Client: How does a small binder grip a site where aromatic side chains lie among both acids and arginines? My target is a DinB-like domain-containing protein from Deinococcus.

Target sequence: MTASHAPAPRVLVLAELRRELRAWQAMNTQAERLHLTEARMQNAWTWRELLAHLTAWQEVTLARLRAAPDGAGLTYPAWAGGQNPDGQDLNAVNARIQAAARGQSWPQSHAAWERGFAEVLERAQTLSEDDLARPRDWLDGYTLLDVLRGTLTHHREEHRLGAQRWLDSQAGRTRAAER

Starting minibinder: MRYNRRQEMFFSILRRELPERAEEYRRIFLEGSDEEALEAVKEIAAGLSPERLPALAAFYRNLMIQREKARAAR

Structure prediction before any mutation:
Amino acid sequence: MTASHAPAPRVLVLAELRRELRAWQAMNTQAERLHLTEARMQNAWTWRELLAHLTAWQEVTLARLRAAPDGAGLTYPAWAGGQNPDGQDLNAVNARIQAAARGQSWPQSHAAWERGFAEVLERAQTLSEDDLARPRDWLDGYTLLDVLRGTLTHHREEHRLGAQRWLDSQAGRTRAAER
Amino acid sequence: MRYNRRQEMFFSILRRELPERAEEYRRIFLEGSDEEALEAVKEIAAGLSPERLPALAAFYRNLMIQREKARAAR
Repeated sequence: MTASHAPAPRVLVLAELRRELRAWQAMNTQAERLHLTEARMQNAWTWRELLAHLTAWQEVTLARLRAAPDGAGLTYPAWAGGQNPDGQDLNAVNARIQAAARGQSWPQSHAAWERGFAEVLERAQTLSEDDLARPRDWLDGYTLLDVLRGTLTHHREEHRLGAQRWLDSQAGRTRAAER
Repeated sequence: MRYNRRQEMFFSILRRELPERAEEYRRIFLEGSDEEALEAVKEIAAGLSPERLPALAAFYRNLMIQREKARAAR
């Protein structure tokens, strides 16, 4: 009987997060090159506002990771009233996030996003497989692995495909206009 | 119902533990009736690893709160 050689969950989620970081770095570069960081996408957000949105939710992930593994010192972001935002009115929360980000330049939003993603990876690397796998009362029965997968899903499944499609459509329009 | 980060975290559990039905359950929770959602919860509870049952309970509680808020806003 052959045993599975699938990577351990920690190894897999870290690899997936690193790949996602590289994909977003490439898209951010494309948006910069095409001068699209302040152009409005179909959902009325700019690219800058999209990164500010991602960064704000990274702060929730970071609050949990900084409290790992036992929940000591858990402090949710001020924009969430210091409380777990996952149970709050998402429209109201996202509106507060967008309002708070309105004064930021693209370099500020981009740097905040990149620093936040890097800290997620840095802190996740310090956690053992057992630390990541254990269901925790202070996470409502979720694991820290679930927390990392949530950040991955938010970037990859929720936002990246649409954001990349939009960038590709803009690049195609630029080429057509040059002809 | 818009993207809900806590809900998507729970759906990730379903995709790993109950992959054959995970997307159907997600559709039921996002679009189905209260009766369909309760029946899905019972089916999921029978199939999940016992240590995940607190997450299922928290998910269902949150889902019903969000549905109630959505009805009250009309």

Consultant: It has to cover those rings while accommodating the charges around them. The structures and outcomes I describe are computed predictions, unverified by measurement. Initially, the binder uses mainly helix 1, with help from helix 4. Each design is compared with the baseline, the best one so far.

Client: What do E51D and P54I together do to the interaction?

Consultant: They are predicted to loosen it. Binder Glu51 and Pro54, in helix 4, only graze the target, the former at Pro135, the latter at Asp140 and Gly141. The variant cannot be placed reliably, so contacts offer no explanation.

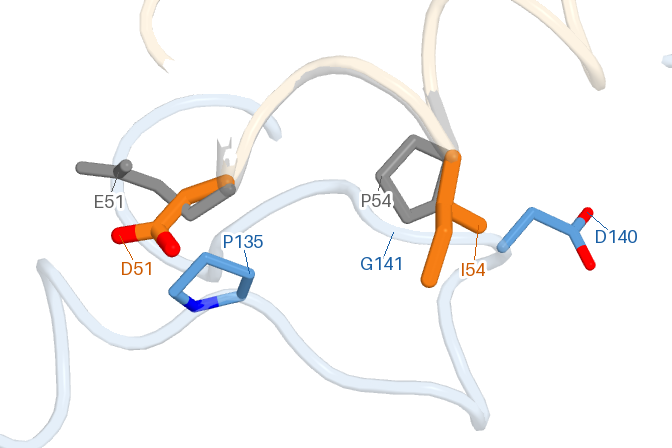
E51D and P54I overlaid on the baseline pose near Pro135, Asp140 and Gly141, with old side chains gray, new ones orange and target residues blue. The close-ups each come from a single predicted structure, whose polar contacts are dashed; the text counts only contacts that most of the models share.

Client: Does pairing E8Q with E51D sacrifice binding strength?

Consultant: No, predicted strength improves, and both enter the baseline. In helix 1, binder Glu8 has no stable partner, whereas Gln8 hydrogen-bonds to target Glu158. Binder Asp51 rests against target Pro135. Removing an acid near another acid plausibly helps, but neither substitution is isolated.

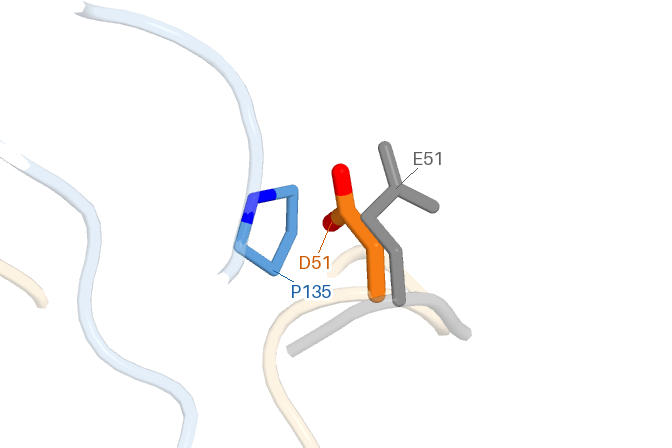
E51D beside target Pro135.

Client: In which direction does R52E push binding?

Consultant: Predicted binding stays put, as does the baseline. Binder Arg52 in helix 4 forms a salt bridge with target Asp146 but lies near target Arg149. Glu52 merely brushes target Arg156, and the binder sits differently, obscuring the bridge's value.

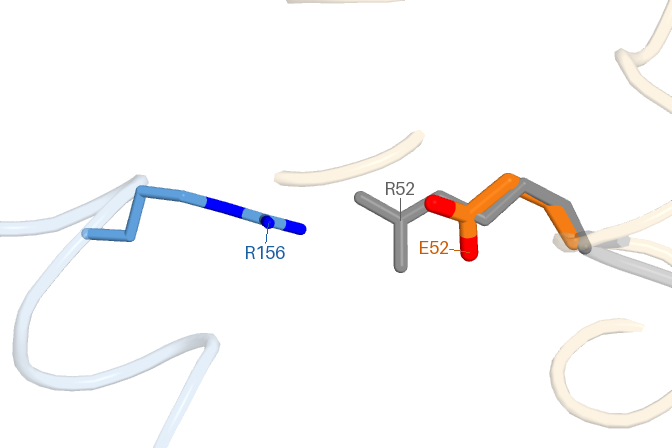
R52E near target Arg156, with the old binder overlaid on the new pose.

Client: Does Q8H impair binding?

Consultant: No, it greatly improves predicted binding and is carried forward. Binder His8 keeps the hydrogen bond to target Glu158 and also lies against Gly150, Thr153 and His154. A flat ring probably covers this stretch of target helix better than an amide does.

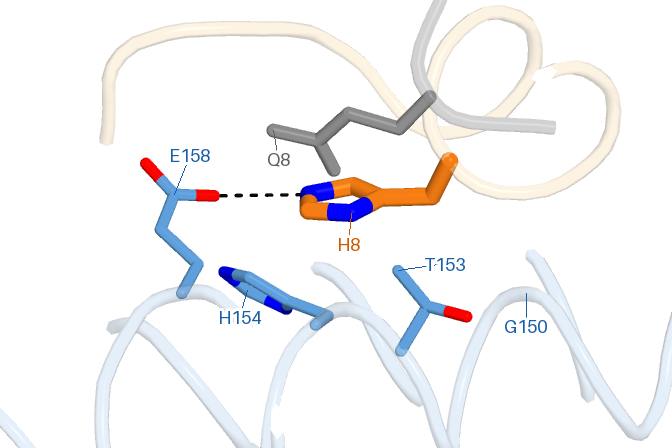
Q8H with target Gly150, Thr153, His154 and Glu158.

Client: Would a design with R52T and A55G bind more weakly than the baseline, or more strongly?

Consultant: Far more weakly, the predictions suggest, with no dependable pose. In the baseline, binder Arg52 pairs with target Asp146, while binder Ala55 meets target Tyr142 through packing and a backbone hydrogen bond. Lost side-chain contacts, or glycine destabilizing helix 4, could be responsible.

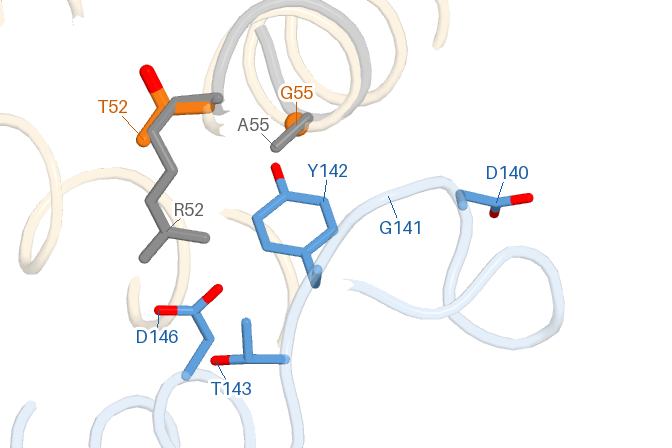
R52T and A55G overlaid on the baseline pose near target Tyr142 and Asp146.

Client: Tell me what R5D does to the interaction.

Consultant: It tightens the modelled interaction greatly and joins the baseline. Binder Arg5, in helix 1, hydrogen-bonds to target His154 and the backbones of Trp57 and Gly150. Asp5 gives those bonds up, still touches target Trp57, keeps a backbone hydrogen bond to target Asp86 and gains a salt bridge with target Arg64. Matching that positive charge seems to outweigh the losses.

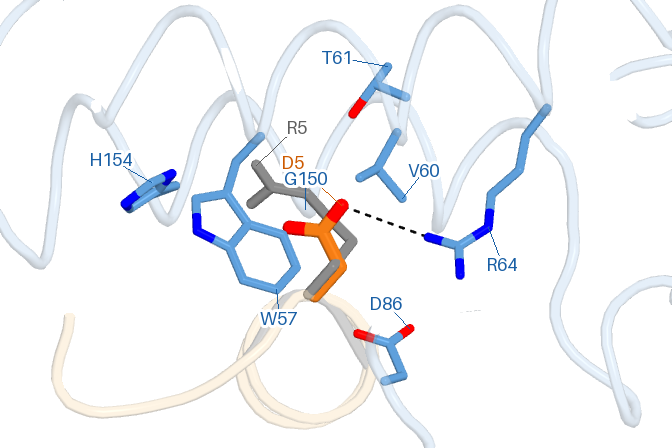
R5D among target Trp57, Arg64, Asp86 and His154.

Client: Do Y3L and M9W sacrifice strength?

Consultant: Yes, predicted strength falls. Binder position 3, in the opening loop, hardly engages either way. In helix 1, Met9 lies against target Tyr142, Asp146 and Val147; Trp9 also reaches Arg64 and Leu139. However, binder Asp5 now sits near target Asp86, a like charge. The bulky ring may disturb the fit, though either substitution could contribute.

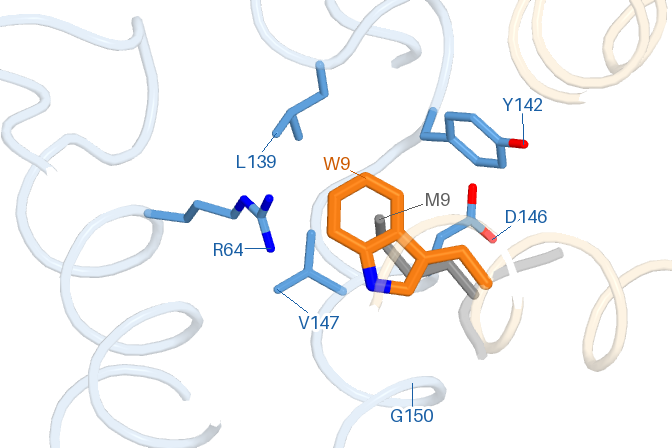
M9W among target Arg64, Leu139, Tyr142, Asp146 and Val147.

Client: Which way does R6K push binding?

Consultant: Neither way in the predictions, so Arg6 stays. Both side chains at this helix 1 position form a salt bridge with target Asp140 and touch Asp86 and Tyr142, suggesting that either positive group serves.

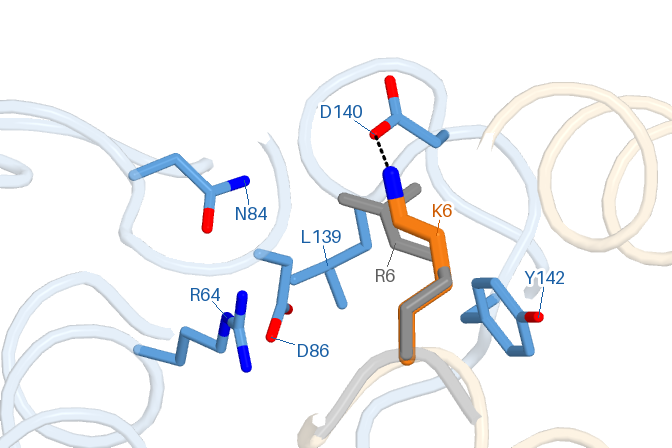
R6K with target Asp86, Asp140 and Tyr142.

Client: Do N4Y and Q66E impair binding?

Consultant: Yes, predicted binding is badly impaired. Asn4, in the binder's loop, touches target Trp57 and hydrogen-bonds to the backbone of Asp86. Gln66, in helix 4, bonds to the target backbone at Asp86, Gln88 and Leu90. Both replacements only skim the surface. Losing these amide hydrogen-bond donors probably matters, in unknown shares.

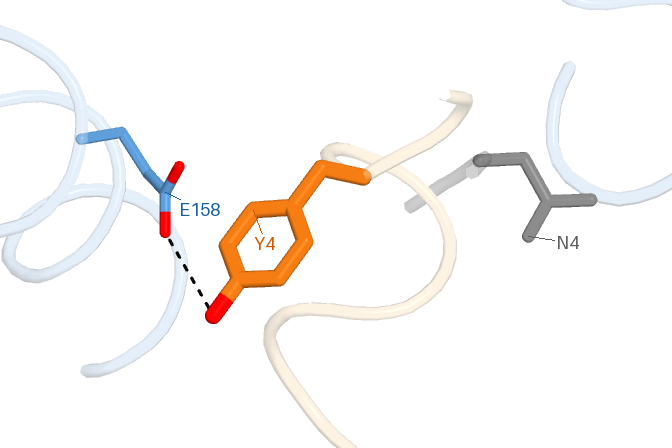
N4Y with target Glu158, the old binder overlaid on the new pose.

Client: Would the I65T design bind more weakly or more strongly?

Consultant: Probably neither; computed binding is roughly equal, and Ile65 stays. This helix 4 residue just grazes target Gly87, and threonine finds no lasting partner, so little seems at stake.

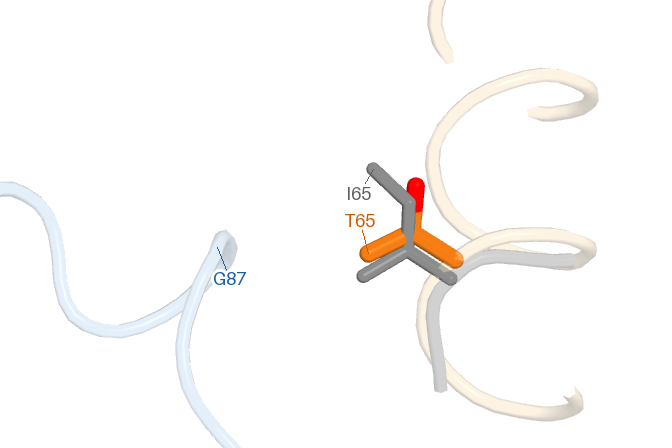
I65T near target Gly87.

Client: What does H8Y do to the interaction?

Consultant: Nothing notable; the predicted interaction holds, and His8 remains. Binder Tyr8 covers target Gly150, Thr153 and His154 and touches Glu158 without the hydrogen bond. That suggests ring packing matters more here than the bond does.

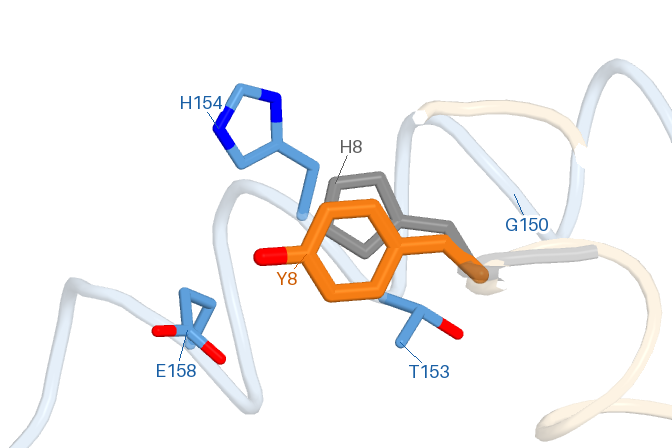
H8Y with target Gly150, Thr153, His154 and Glu158.

Client: Does F10S cost binding strength?

Consultant: No, predicted strength is preserved, though the baseline keeps Phe10. This helix 1 ring leans on target Tyr142, whereas serine hydrogen-bonds to it. One contact may compensate for the other.

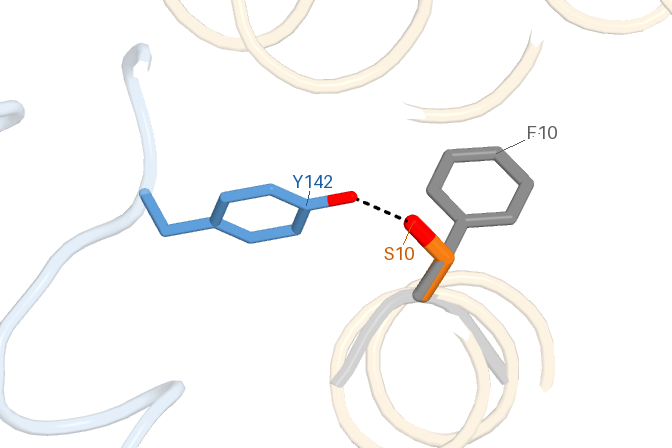
F10S beside target Tyr142.

Client: In which direction do D5R and H8E push binding?

Consultant: Sharply downward, by prediction. Binder position 5 loses its salt bridge with target Arg64 and touches only His154. Binder Glu8 gives up the ring's packing and scarcely reaches target Glu158. Both restore starting residues, so the decline fits the earlier gains at these positions.

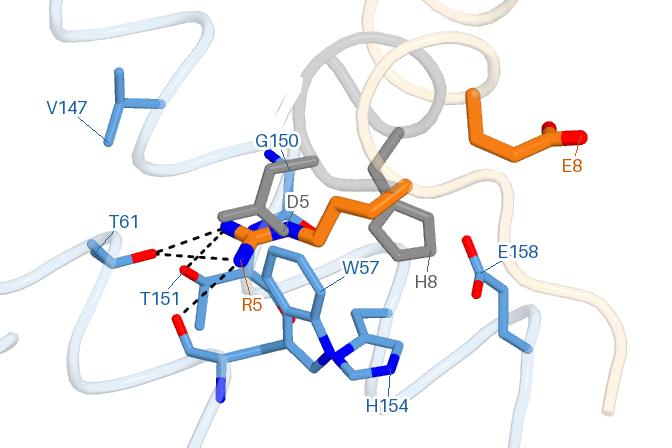
D5R and H8E among target Trp57, Gly150, His154 and Glu158.

Client: Does S12M impair binding?

Consultant: Yes, modelled binding suffers severely. Binder Ser12, in helix 1, lightly touches target Arg149 and Thr153. Methionine presses against both, while binder Arg15 loses its contact with target Glu157. The added packing doesn't explain the drop, although the space may suit only a small residue.

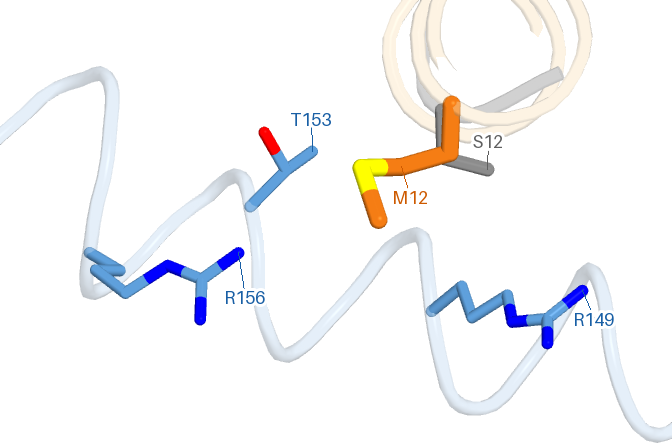
S12M near target Arg149, Thr153 and Arg156.

Client: Would R15N make binding weaker or stronger?

Consultant: It is expected to be roughly equal, and Arg15 stays. This helix 1 arginine hydrogen-bonds to target Thr153 and touches Glu157. The shorter asparagine holds neither contact, so both appear dispensable.

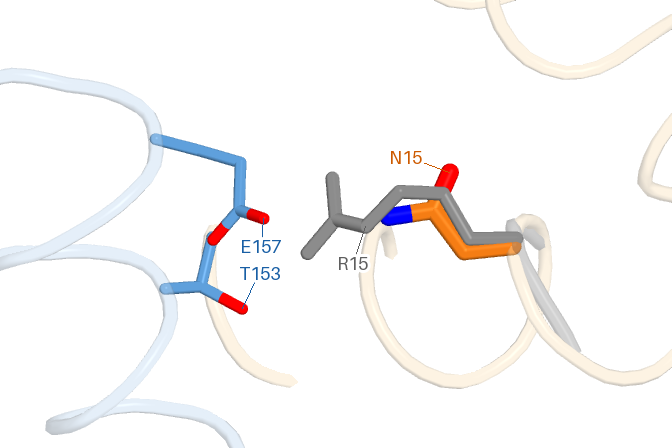
R15N near target Thr153 and Glu157.

Client: What do R6Y and I13S do to the interaction?

Consultant: They loosen it in the predictions. Binder Tyr6 trades the salt bridge with target Asp140 for hydrogen bonds to Asp140 and Asn84. Further along helix 1, Ile13 rests on target Tyr142 and Asp146, whereas serine hardly reaches Asp146. Lost charge pairing, lost nonpolar packing or both could account for it.

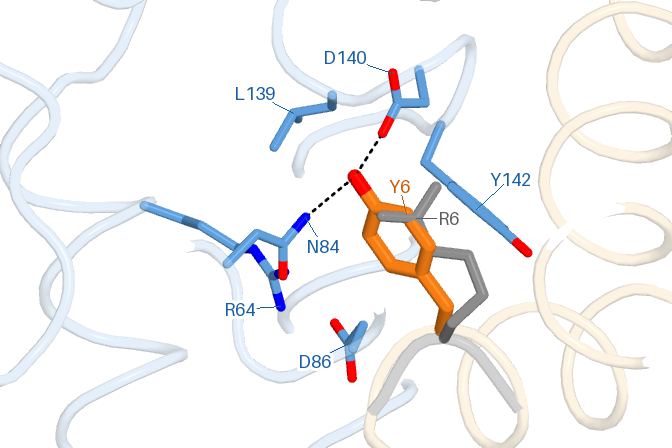
R6Y among target Arg64, Asn84, Asp86, Asp140 and Tyr142.

Client: Do D5M and R52I sacrifice strength?

Consultant: Yes, a great deal of predicted strength. Binder Met5 spreads over target Trp57, Val60, Gly150 and His154 but cannot pair with Arg64. Binder Ile52 loses the bridge to target Asp146. Extra packing apparently cannot replace these charge pairs, though their separate costs are unresolved.

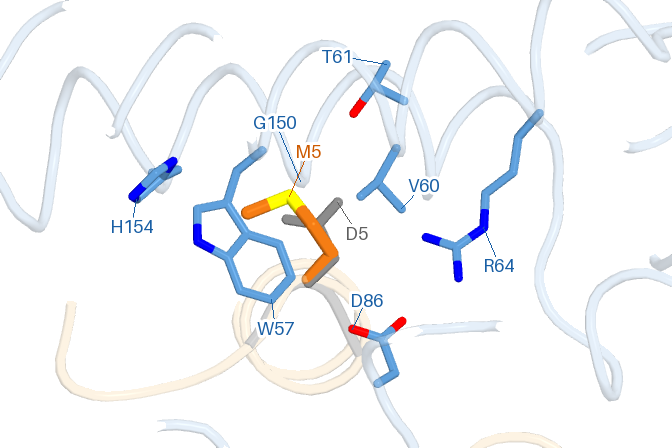
D5M among target Trp57, Val60, Arg64, Gly150 and His154.

Client: Which design is best overall?

Consultant: The one carrying R5D, E8H and E51D relative to the start. It is predicted to bind far better than the starting minibinder, with a confidently modelled interface.

Final sequence: MRYNDRQHMFFSILRRELPERAEEYRRIFLEGSDEEALEAVKEIAAGLSPDRLPALAAFYRNLMIQREKARAAR

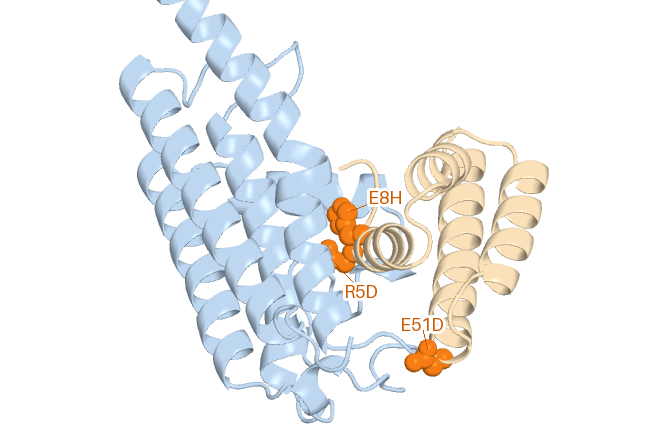
The final complex, with the target pale blue, the binder pale orange and the R5D, E8H and E51D side chains as orange spheres.

Client: So what does this target want from a binder?

Consultant: The predictions most clearly favor two features of helix 1: aspartate at position 5, facing target Arg64, and a ring, histidine or tyrosine, at position 8, against target Gly150, Thr153 and His154. They also favor small serine over methionine at position 12, and accept arginine or lysine at position 6, opposite target Asp140.

Evidence from paired substitutions is less certain. It favors keeping binder Met9, Ile13 and Ala55 as nonpolar cover for target Tyr142, and the amides of binder Asn4 and Gln66 against the target backbone around Asp86. Binder Arg52 may help, although glutamate there fares similarly in another pose, and Asp51 has no demonstrated benefit of its own. Binder positions 10, 15 and 65 tolerate the smaller polar residues tried.

The predictions argue against arginine at position 5, glutamate at position 8 and bulk at position 12, and against enlarging a side chain simply because it touches more of the target.